# Antibody recognition of an XRE-family helix-turn-helix domain

The target is a DNA-binding transcriptional regulator from Eubacterium aggregans with an XRE-family helix-turn-helix domain, and the binder is an antibody Fv. Every structure and outcome here reflects a computed view of the interface rather than a laboratory measurement.

Target sequence: MNSRIKEIRKSLNMTQDEFGKKIGVARNSVASYEIGRRTPTEAIILSICREFRVNEEWFRTGAGDMFIAMNEDEEIAAFCGDLCAGSDPLIAKIVLYYARLSDEDKAFVRRMIEDLGHLVQ

Starting design: VH: EVQLEESGPELVKPGASVKISCKASGYTITDYPMNWLRQKPGQGLEWIGWVKEDYTAYNEKFKDKATLTADTSSSIVYMHLSSLTSDDNAVYFCTRFDFGIGLDYWGEGTLLTVSS VL: DILMTQTPLSLPVSLGDQASISCRSSQSLLDDKGNNYLEWYLQKPGQSPTLLIYKGSNRFSGVPDRFSGSGSGTDFTLKISRVEAEDLGVYYCFQGYSDDLTFGAGTKLEVK

Folding the sequences together gives this model.
């Protein structure tokens, strides 16, 4: 379990200080967990799993995947958050343009996209 | 046999820095944290921090005073102490921490004297 | 930080007497597996400290059986059944439970 804390942190490209701040522990605590000097409490284990979407069974036993997969709604929410942060200004403009269309024009654009999807299948 | 050999006594001027070494032999230093402690004349033991490879932990009191590093290829641990004053006059110990036991092997201590 | 309080700070004894040293921590040192992360160290005059007791009650290799540790959680005791001249020095309790390692202030065991 303790060595998997480092795997999580490195997978997320986080420092020990950043990781500790997310779960409410000091940097020294994160260092102690990763080298096996201390074992996290149940509260800390659950906090890690919640904050970083870690598979609890994997964290405790090594079985399964490290992270819990996002469903489609969660993927969309993450993508929209990235757009608001400025990740792809062109796509953000396209989304805004579509949002400002009349209902009739939106319906037309949706039909075009569906038709294109059939052509590429 | 596990042995921890500290560098010899240091005499320095106020405001200077010093780097104290602890050479480990008889074990693989990447397996155990190396701790540094301070003991002022006639006083008790204070924990400064520990280092294991690139992992460090510090007593908040010393976080701006001490920097711990390890050279695993030479099996030497270093403690750098900055901005020295007479308050830093002490013996400094390195000691190995075995998680299942405790501080099981100790250096002989390094006397640091900051002349005022 | 876990505060470690030792009593007494000075313990004069006659050789052959029993000695008893108390250590109290501000927080429990007991983990969920039943281990107490409390250690006892002896520092003889002019020497480095040496480990005597770990996990509250286990004698370290080479430590005479006249040394015994007891207690759990926040209250710990070191006993020496018959004090010998080689036992004189300063005794420290130490906690390795938290991230910030702390020692007690020490108990000086000395001849009356």

Numbering runs sequentially along each chain. Antibody residues are marked heavy-chain or light-chain, and all others belong to the target.

The starting design sits against a largely helical patch and an adjoining loop. CDR-H2 covers the helical part, including Lys6, Gln16, Arg27, Asn28, Ala31, Glu34 and Ile35. CDR-H3 lies over Ile35, Gly36 and Arg37, while CDR-L3 reaches from Asn28, Ser29 and Ser32 to the loop residues Arg37 and Arg38. This design is the first lead.

1. Light-chain D100Y replaces a CDR-L3 aspartate that hydrogen-bonds to target Asn28. Set against the target, the variant shows a predicted loss in affinity and is dropped. It has no reliable pose, so its contacts cannot be read. Tyrosine may be too long to reproduce the bond made by a compact carboxylate.

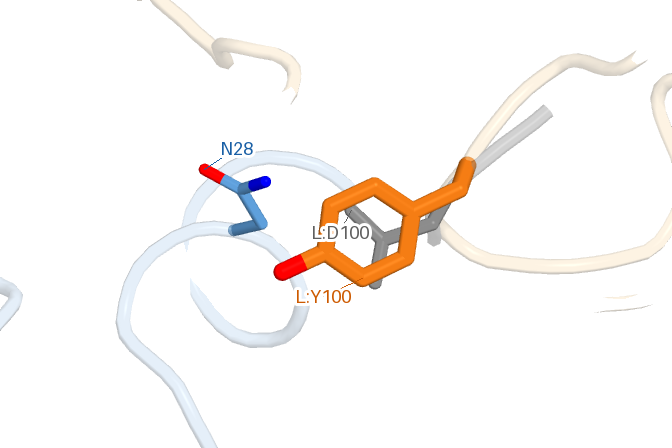
Light-chain D100Y beside target Asn28, with the old side chain gray, the new one orange and the target blue. These views use one predicted model apiece and draw its polar contacts as dashes; the text counts only contacts that most of the models share.

2. Heavy-chain Y58V is combined with light-chain G96V/S98R. All the original residues bond through their backbones, heavy-chain Tyr58 to target Asn28 and light-chain Gly96 and Ser98 to Arg37. Evaluated for binding, the combination draws an unfavorable prediction, and the lead stands. Its placement is uncertain. An added arginine could be repelled by target Arg37 and Arg38, but no replacement can be singled out.

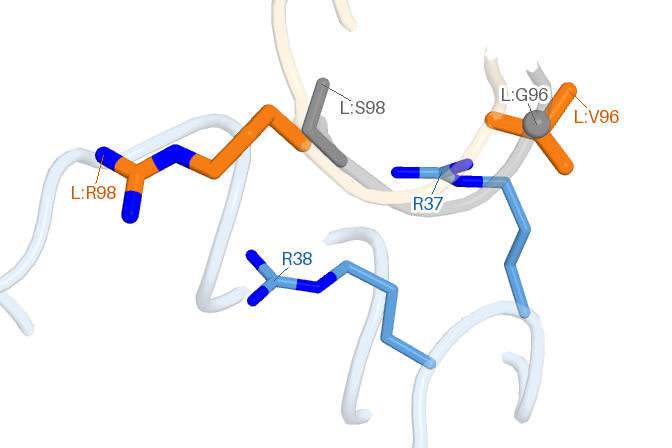
Light-chain G96V/S98R with target Arg37 and Arg38.

3. Heavy-chain A57T accompanies light-chain D99L/L101K. Heavy-chain Ala57 rests on target Asn28, and light-chain Leu101 grazes Arg37. Light-chain Asp99 lies against Asn28, hydrogen-bonds to Ser29 and Ser32, and forms salt bridges with Arg37 and Arg38. Predicted binding comes out weaker than for the current lead, which is kept. No dependable pose emerges. Removing an acid and adding a lysine plausibly suits this basic loop poorly, although the threonine may also contribute.

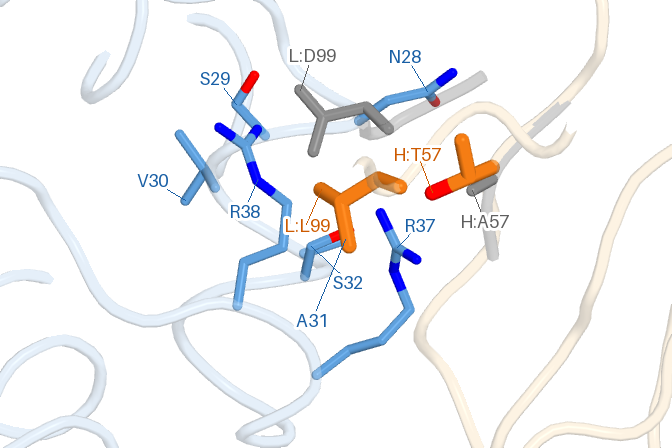
Light-chain D99L and heavy-chain A57T, laid onto the earlier design's pose, with target Asn28 through Ser32, Arg37 and Arg38.

4. Heavy-chain Y55F is paired with light-chain L101Y. Heavy-chain Tyr55 hydrogen-bonds to target Lys6 and Glu34 and leans on Gln16, Ala31 and Ile35, whereas light-chain Leu101 only brushes Arg37. The pair gives a computed loss in affinity and is set aside. The pose is again unsettled. Phenylalanine keeps the ring but lacks the hydroxyl, which may leave polar partners unsatisfied; the effect of the light-chain tyrosine cannot be separated from this.

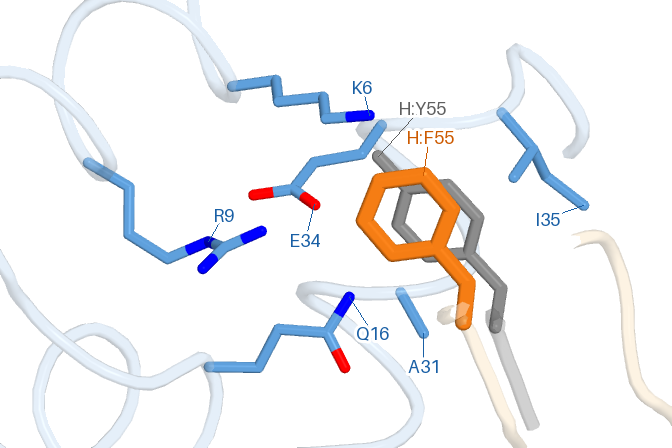
Heavy-chain Y55F among target Lys6, Arg9, Gln16, Ala31, Glu34 and Ile35.

5. Heavy-chain Y55N and light-chain D100Y replace the tyrosine bonded to target Lys6 and Glu34 and the aspartate bonded to Asn28. The predicted effect on binding is neutral, so the lead is unchanged. Heavy-chain Asn55 hydrogen-bonds to Gln16 and touches Ile35, and neighboring heavy-chain Asp54 gains a salt bridge with Lys6. Light-chain Tyr100 finds no lasting partner, and heavy-chain Phe97 loses contact with Arg37. Because D100Y alone is unfavorable, the asparagine appears to compensate, perhaps by giving the adjacent acid access to Lys6.

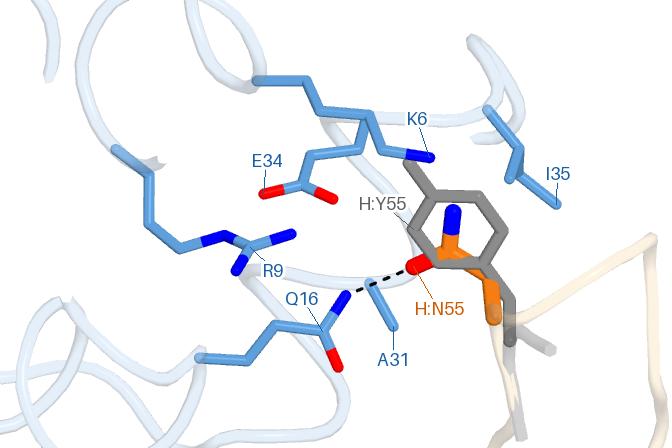
Heavy-chain Y55N with target Lys6, Arg9, Gln16, Ala31, Glu34 and Ile35.

6. Heavy-chain F99E is joined by light-chain S98Y. Heavy-chain Phe99, in CDR-H3, lies across target Ile35, Gly36 and Arg37, and the backbone of light-chain Ser98 bonds to Arg37. With these replacements, modelled binding is weaker than for the current lead, and neither is retained. The variant cannot be placed with confidence. A carboxylate may be a poor cover for Ile35 and Gly36 despite the nearby arginine, or the tyrosine may crowd CDR-L3.

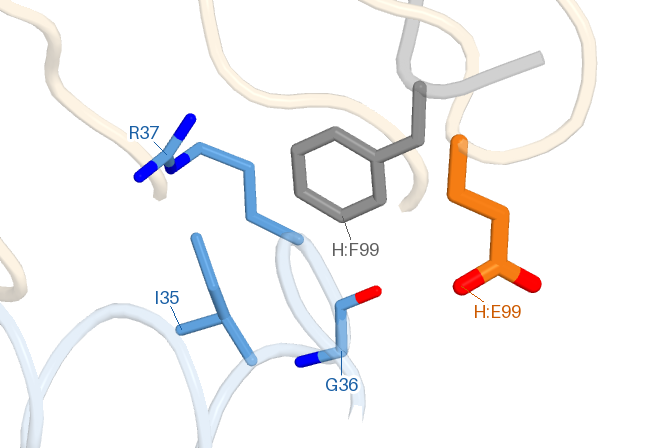
Heavy-chain F99E with target Ile35, Gly36 and Arg37.

7. Heavy-chain Y58F removes the hydroxyl from a CDR-H2 residue whose backbone bonds to target Asn28. The variant shows essentially no change in predicted affinity, and the lead stays. Phenylalanine makes the same backbone bond, suggesting that the hydroxyl contributes little.

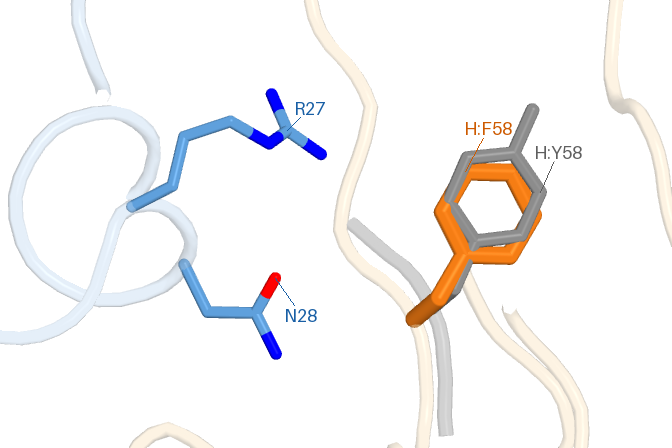
Heavy-chain Y58F beside target Arg27 and Asn28.

8. Heavy-chain Y55N/Y58F/F99I alters the tyrosine bonded to target Lys6 and Glu34, the tyrosine whose backbone holds Asn28, and the phenylalanine spanning Ile35 to Arg37. The prediction for binding is favorable, and this variant becomes the current lead. Heavy-chain Asn55 hydrogen-bonds to Gln16 and Glu34 while touching Ile35, heavy-chain Phe58 keeps the backbone bond, and heavy-chain Ile99 rests on Gly36 and Arg37. Elsewhere in the heavy chain, Asp54 again pairs with target Lys6, Pro33 meets target Ile35, and Thr56 loses a bond to target Arg27. Since Y58F alone is neutral, the gain probably involves the asparagine's fit to its polar surroundings, the isoleucine, or both.

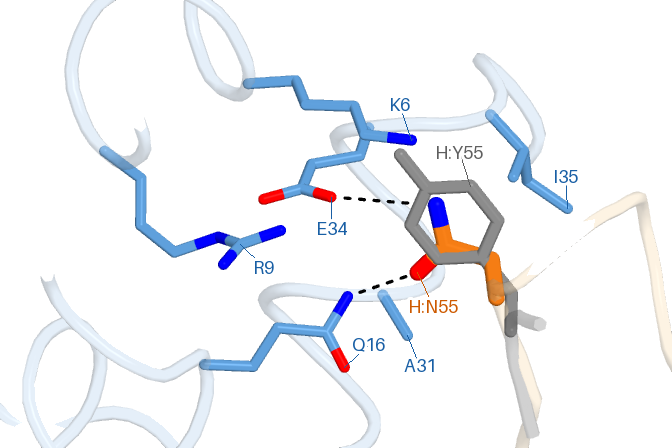
Heavy-chain Y55N near target Lys6, Arg9, Gln16, Ala31, Glu34 and Ile35.

9. Heavy-chain F97E puts an acid in place of a CDR-H3 ring that lies against target Arg37. Predicted binding comes out far stronger than for the current lead, and the replacement is carried forward. Glutamate keeps the packing and adds a salt bridge to Arg37, which also gains contact with heavy-chain Trp50 and light-chain Leu101. Light-chain Gly96 and Ser98 give up their backbone bonds to Arg37, and light-chain Asp99 loses a bond to the Ser29 backbone. Pairing the arginine's charge while flanking it with nonpolar groups seems to outweigh these losses by a wide margin.

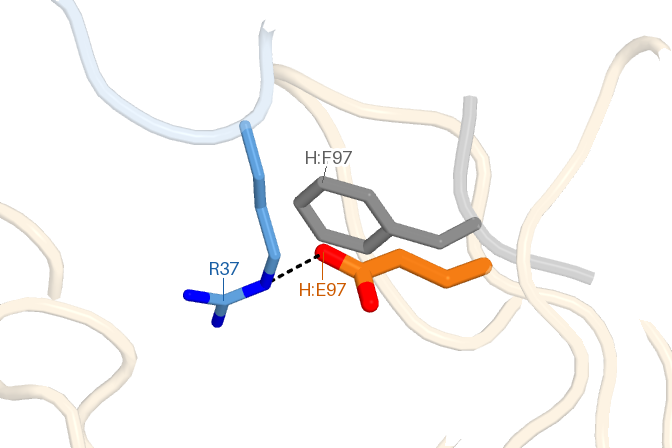
Heavy-chain F97E with target Arg37.

10. Heavy-chain N55L/F58Y/E97W replaces the asparagine bonded to target Gln16 and Glu34, the phenylalanine whose backbone bonds to Asn28, and the glutamate paired with Arg37. The variant shows a large predicted loss in affinity and is discarded. Leucine and tryptophan still touch those polar partners but without the hydrogen bonds or salt bridge, while tyrosine preserves the backbone bond. Heavy-chain Trp50 loses Ser32 and Arg37, and heavy-chain Pro33 loses Ile35. New bonds from heavy-chain Asp54 to Lys10 and from heavy-chain Thr56 to Gln16 and Arg27 do not make up the difference. Given variant 9, the missing glutamate is a likely cause, though the leucine may share responsibility.

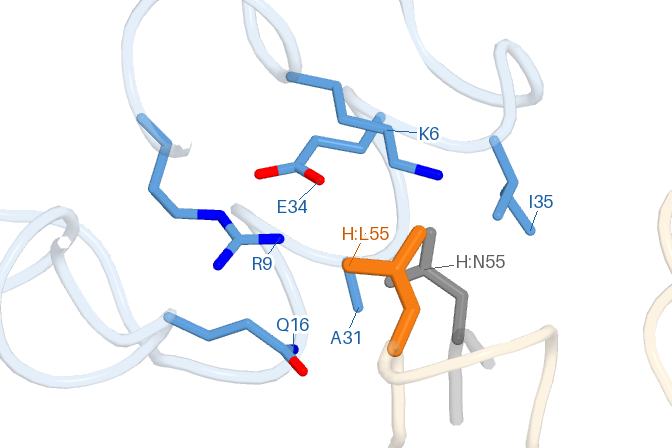
Heavy-chain N55L among target Lys6, Arg9, Gln16, Ala31, Glu34 and Ile35.

11. Heavy-chain W50F comes with light-chain D99S/L101I. Heavy-chain Trp50 covers target Ala31, Ser32, Ile35 and Arg37. Light-chain Asp99 touches Asn28, bonds to Ser29 and pairs with Arg38, and light-chain Leu101 rests on Arg37. The computed effect on binding is unfavorable, so the lead is retained. The smaller ring no longer reaches Ser32, serine keeps only the Asn28 contact, and isoleucine stays against Arg37. Contacts arise elsewhere, including a bond from heavy-chain Asn35 to Arg37, but heavy-chain Glu97 stops packing against that arginine. Losing the acid at Arg38 is a plausible cost, as in variant 3, although neither variant isolates it.

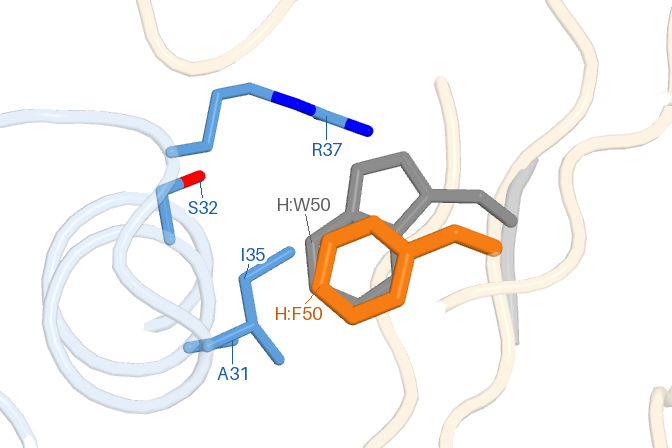
Heavy-chain W50F with target Ala31, Ser32, Ile35 and Arg37.

12. Heavy-chain A57P replaces the small CDR-H2 residue resting on target Asn28. With this replacement, expected binding is far weaker than for the current lead, and the alanine stays. Proline touches both Asn28 and Ala31, and contacts appear elsewhere with Arg27, Ile35 and Thr41. However, heavy-chain Asn55 loses Ala31 and Ile35, and heavy-chain Trp50 loses Ser32. The contacts alone hardly explain so large a drop; proline may strain a stretch whose backbone takes part in recognition.

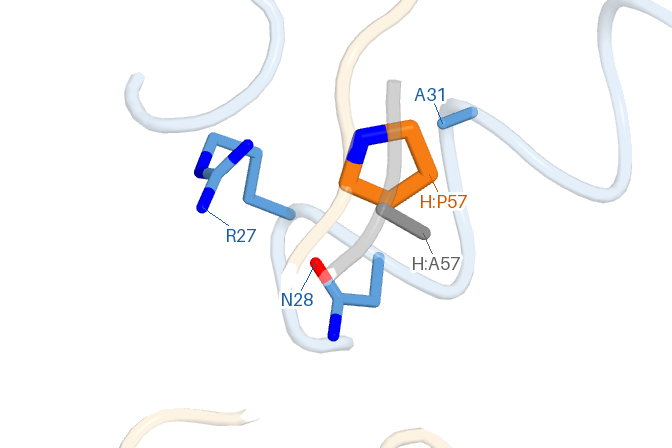
Heavy-chain A57P with target Arg27, Asn28 and Ala31.

13. Light-chain G96T/L101F enlarges a glycine that now only skims target Arg37 and a leucine that lies against it. The pair yields a predicted gain in affinity and becomes the current lead. Light-chain Phe101 rests on Arg37, the backbones of light-chain Thr96 and Ser98 bond to Arg38, and that of light-chain Asp99 bonds to Asn28. Heavy-chain Thr56 regains its bond to Arg27, while some heavy-chain packing on Ser32, Ile35 and Arg37 is lost. The pair may seat CDR-L3 better, with an aromatic face suited to arginine, but neither replacement can be credited alone.

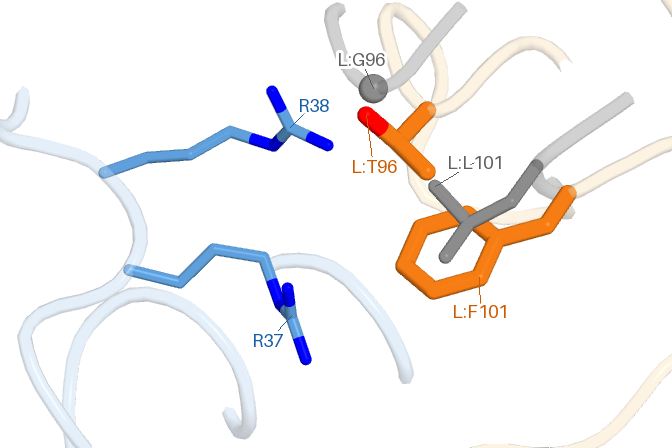
Light-chain G96T/L101F with target Arg37 and Arg38.

14. Heavy-chain P33D/D54Q/E97Y changes a CDR-H1 proline at the edge of target Ile35 and Arg37, together with the acids paired with Lys6 and Arg37. The prediction for binding is strongly unfavorable, and the lead holds. The antibody adopts a different pose, in which none of the new residues keeps a stable target contact. Removing both salt bridges probably unseats it, although the new aspartate may play a part.

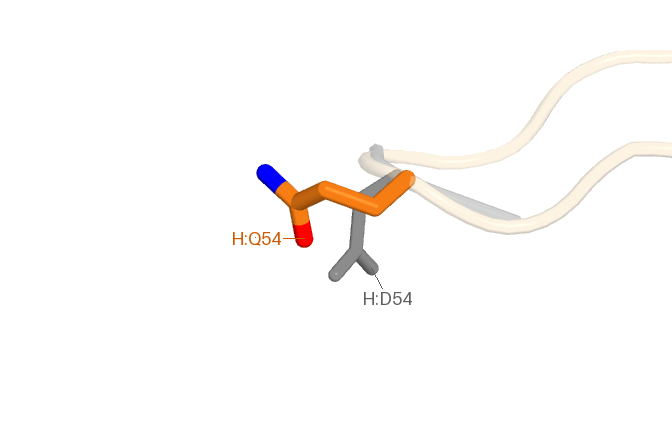
Heavy-chain D54Q, with the earlier binder laid onto the new pose and no target residue close enough to be drawn.

The best design overall is variant 13, carrying heavy-chain Y55N/Y58F/F97E/F99I and light-chain G96T/L101F. Its interface is modelled with confidence, and its predicted binding is far stronger than that of the starting design.

Final design: VH: EVQLEESGPELVKPGASVKISCKASGYTITDYPMNWLRQKPGQGLEWIGWVKEDNTAFNEKFKDKATLTADTSSSIVYMHLSSLTSDDNAVYFCTREDIGIGLDYWGEGTLLTVSS VL: DILMTQTPLSLPVSLGDQASISCRSSQSLLDDKGNNYLEWYLQKPGQSPTLLIYKGSNRFSGVPDRFSGSGSGTDFTLKISRVEAEDLGVYYCFQTYSDDFTFGAGTKLEVK

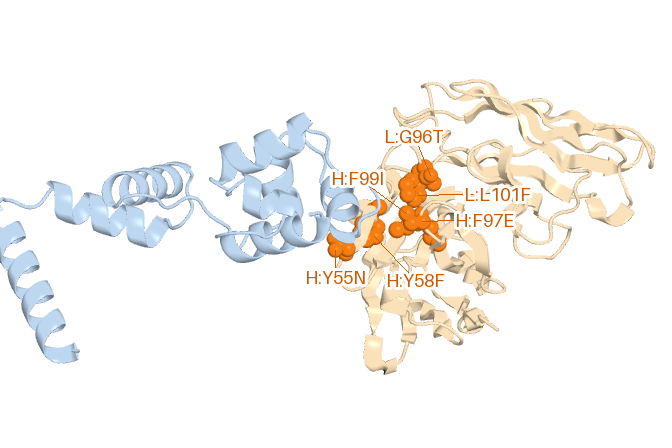
The whole final complex, with the target pale blue, the binder pale orange and side chains that differ from the start as orange spheres.

The predictions favor a binder that meets this target's positive charges with well-placed acids: heavy-chain Glu97 at Arg37, light-chain Asp99 at Arg38 and heavy-chain Asp54 at Lys6. The glutamate has the clearest support, since it brings a large predicted gain by itself. Around it, heavy-chain Trp50 and Ile99 and light-chain Phe101 give Arg37 a nonpolar lining, and the tryptophan also covers Ala31 and Ile35.

On the helical side, the predictions favor a small polar residue at heavy-chain position 55, facing Gln16, and alanine at heavy-chain position 57, against Asn28. Backbone bonds complete the fit, from heavy-chain Thr56 to Arg27, from heavy-chain position 58 to Asn28, and from light-chain positions 96 to 98 to Arg38. Either tyrosine or phenylalanine serves at heavy-chain position 58.

The predictions weigh against proline at heavy-chain position 57, an aromatic ring in place of heavy-chain Glu97, and tyrosine alone at light-chain position 100. Less certainly, because these come only in combinations, they also disfavor removing light-chain Asp99, adding positive charge to CDR-L3, and placing an acid at heavy-chain position 99.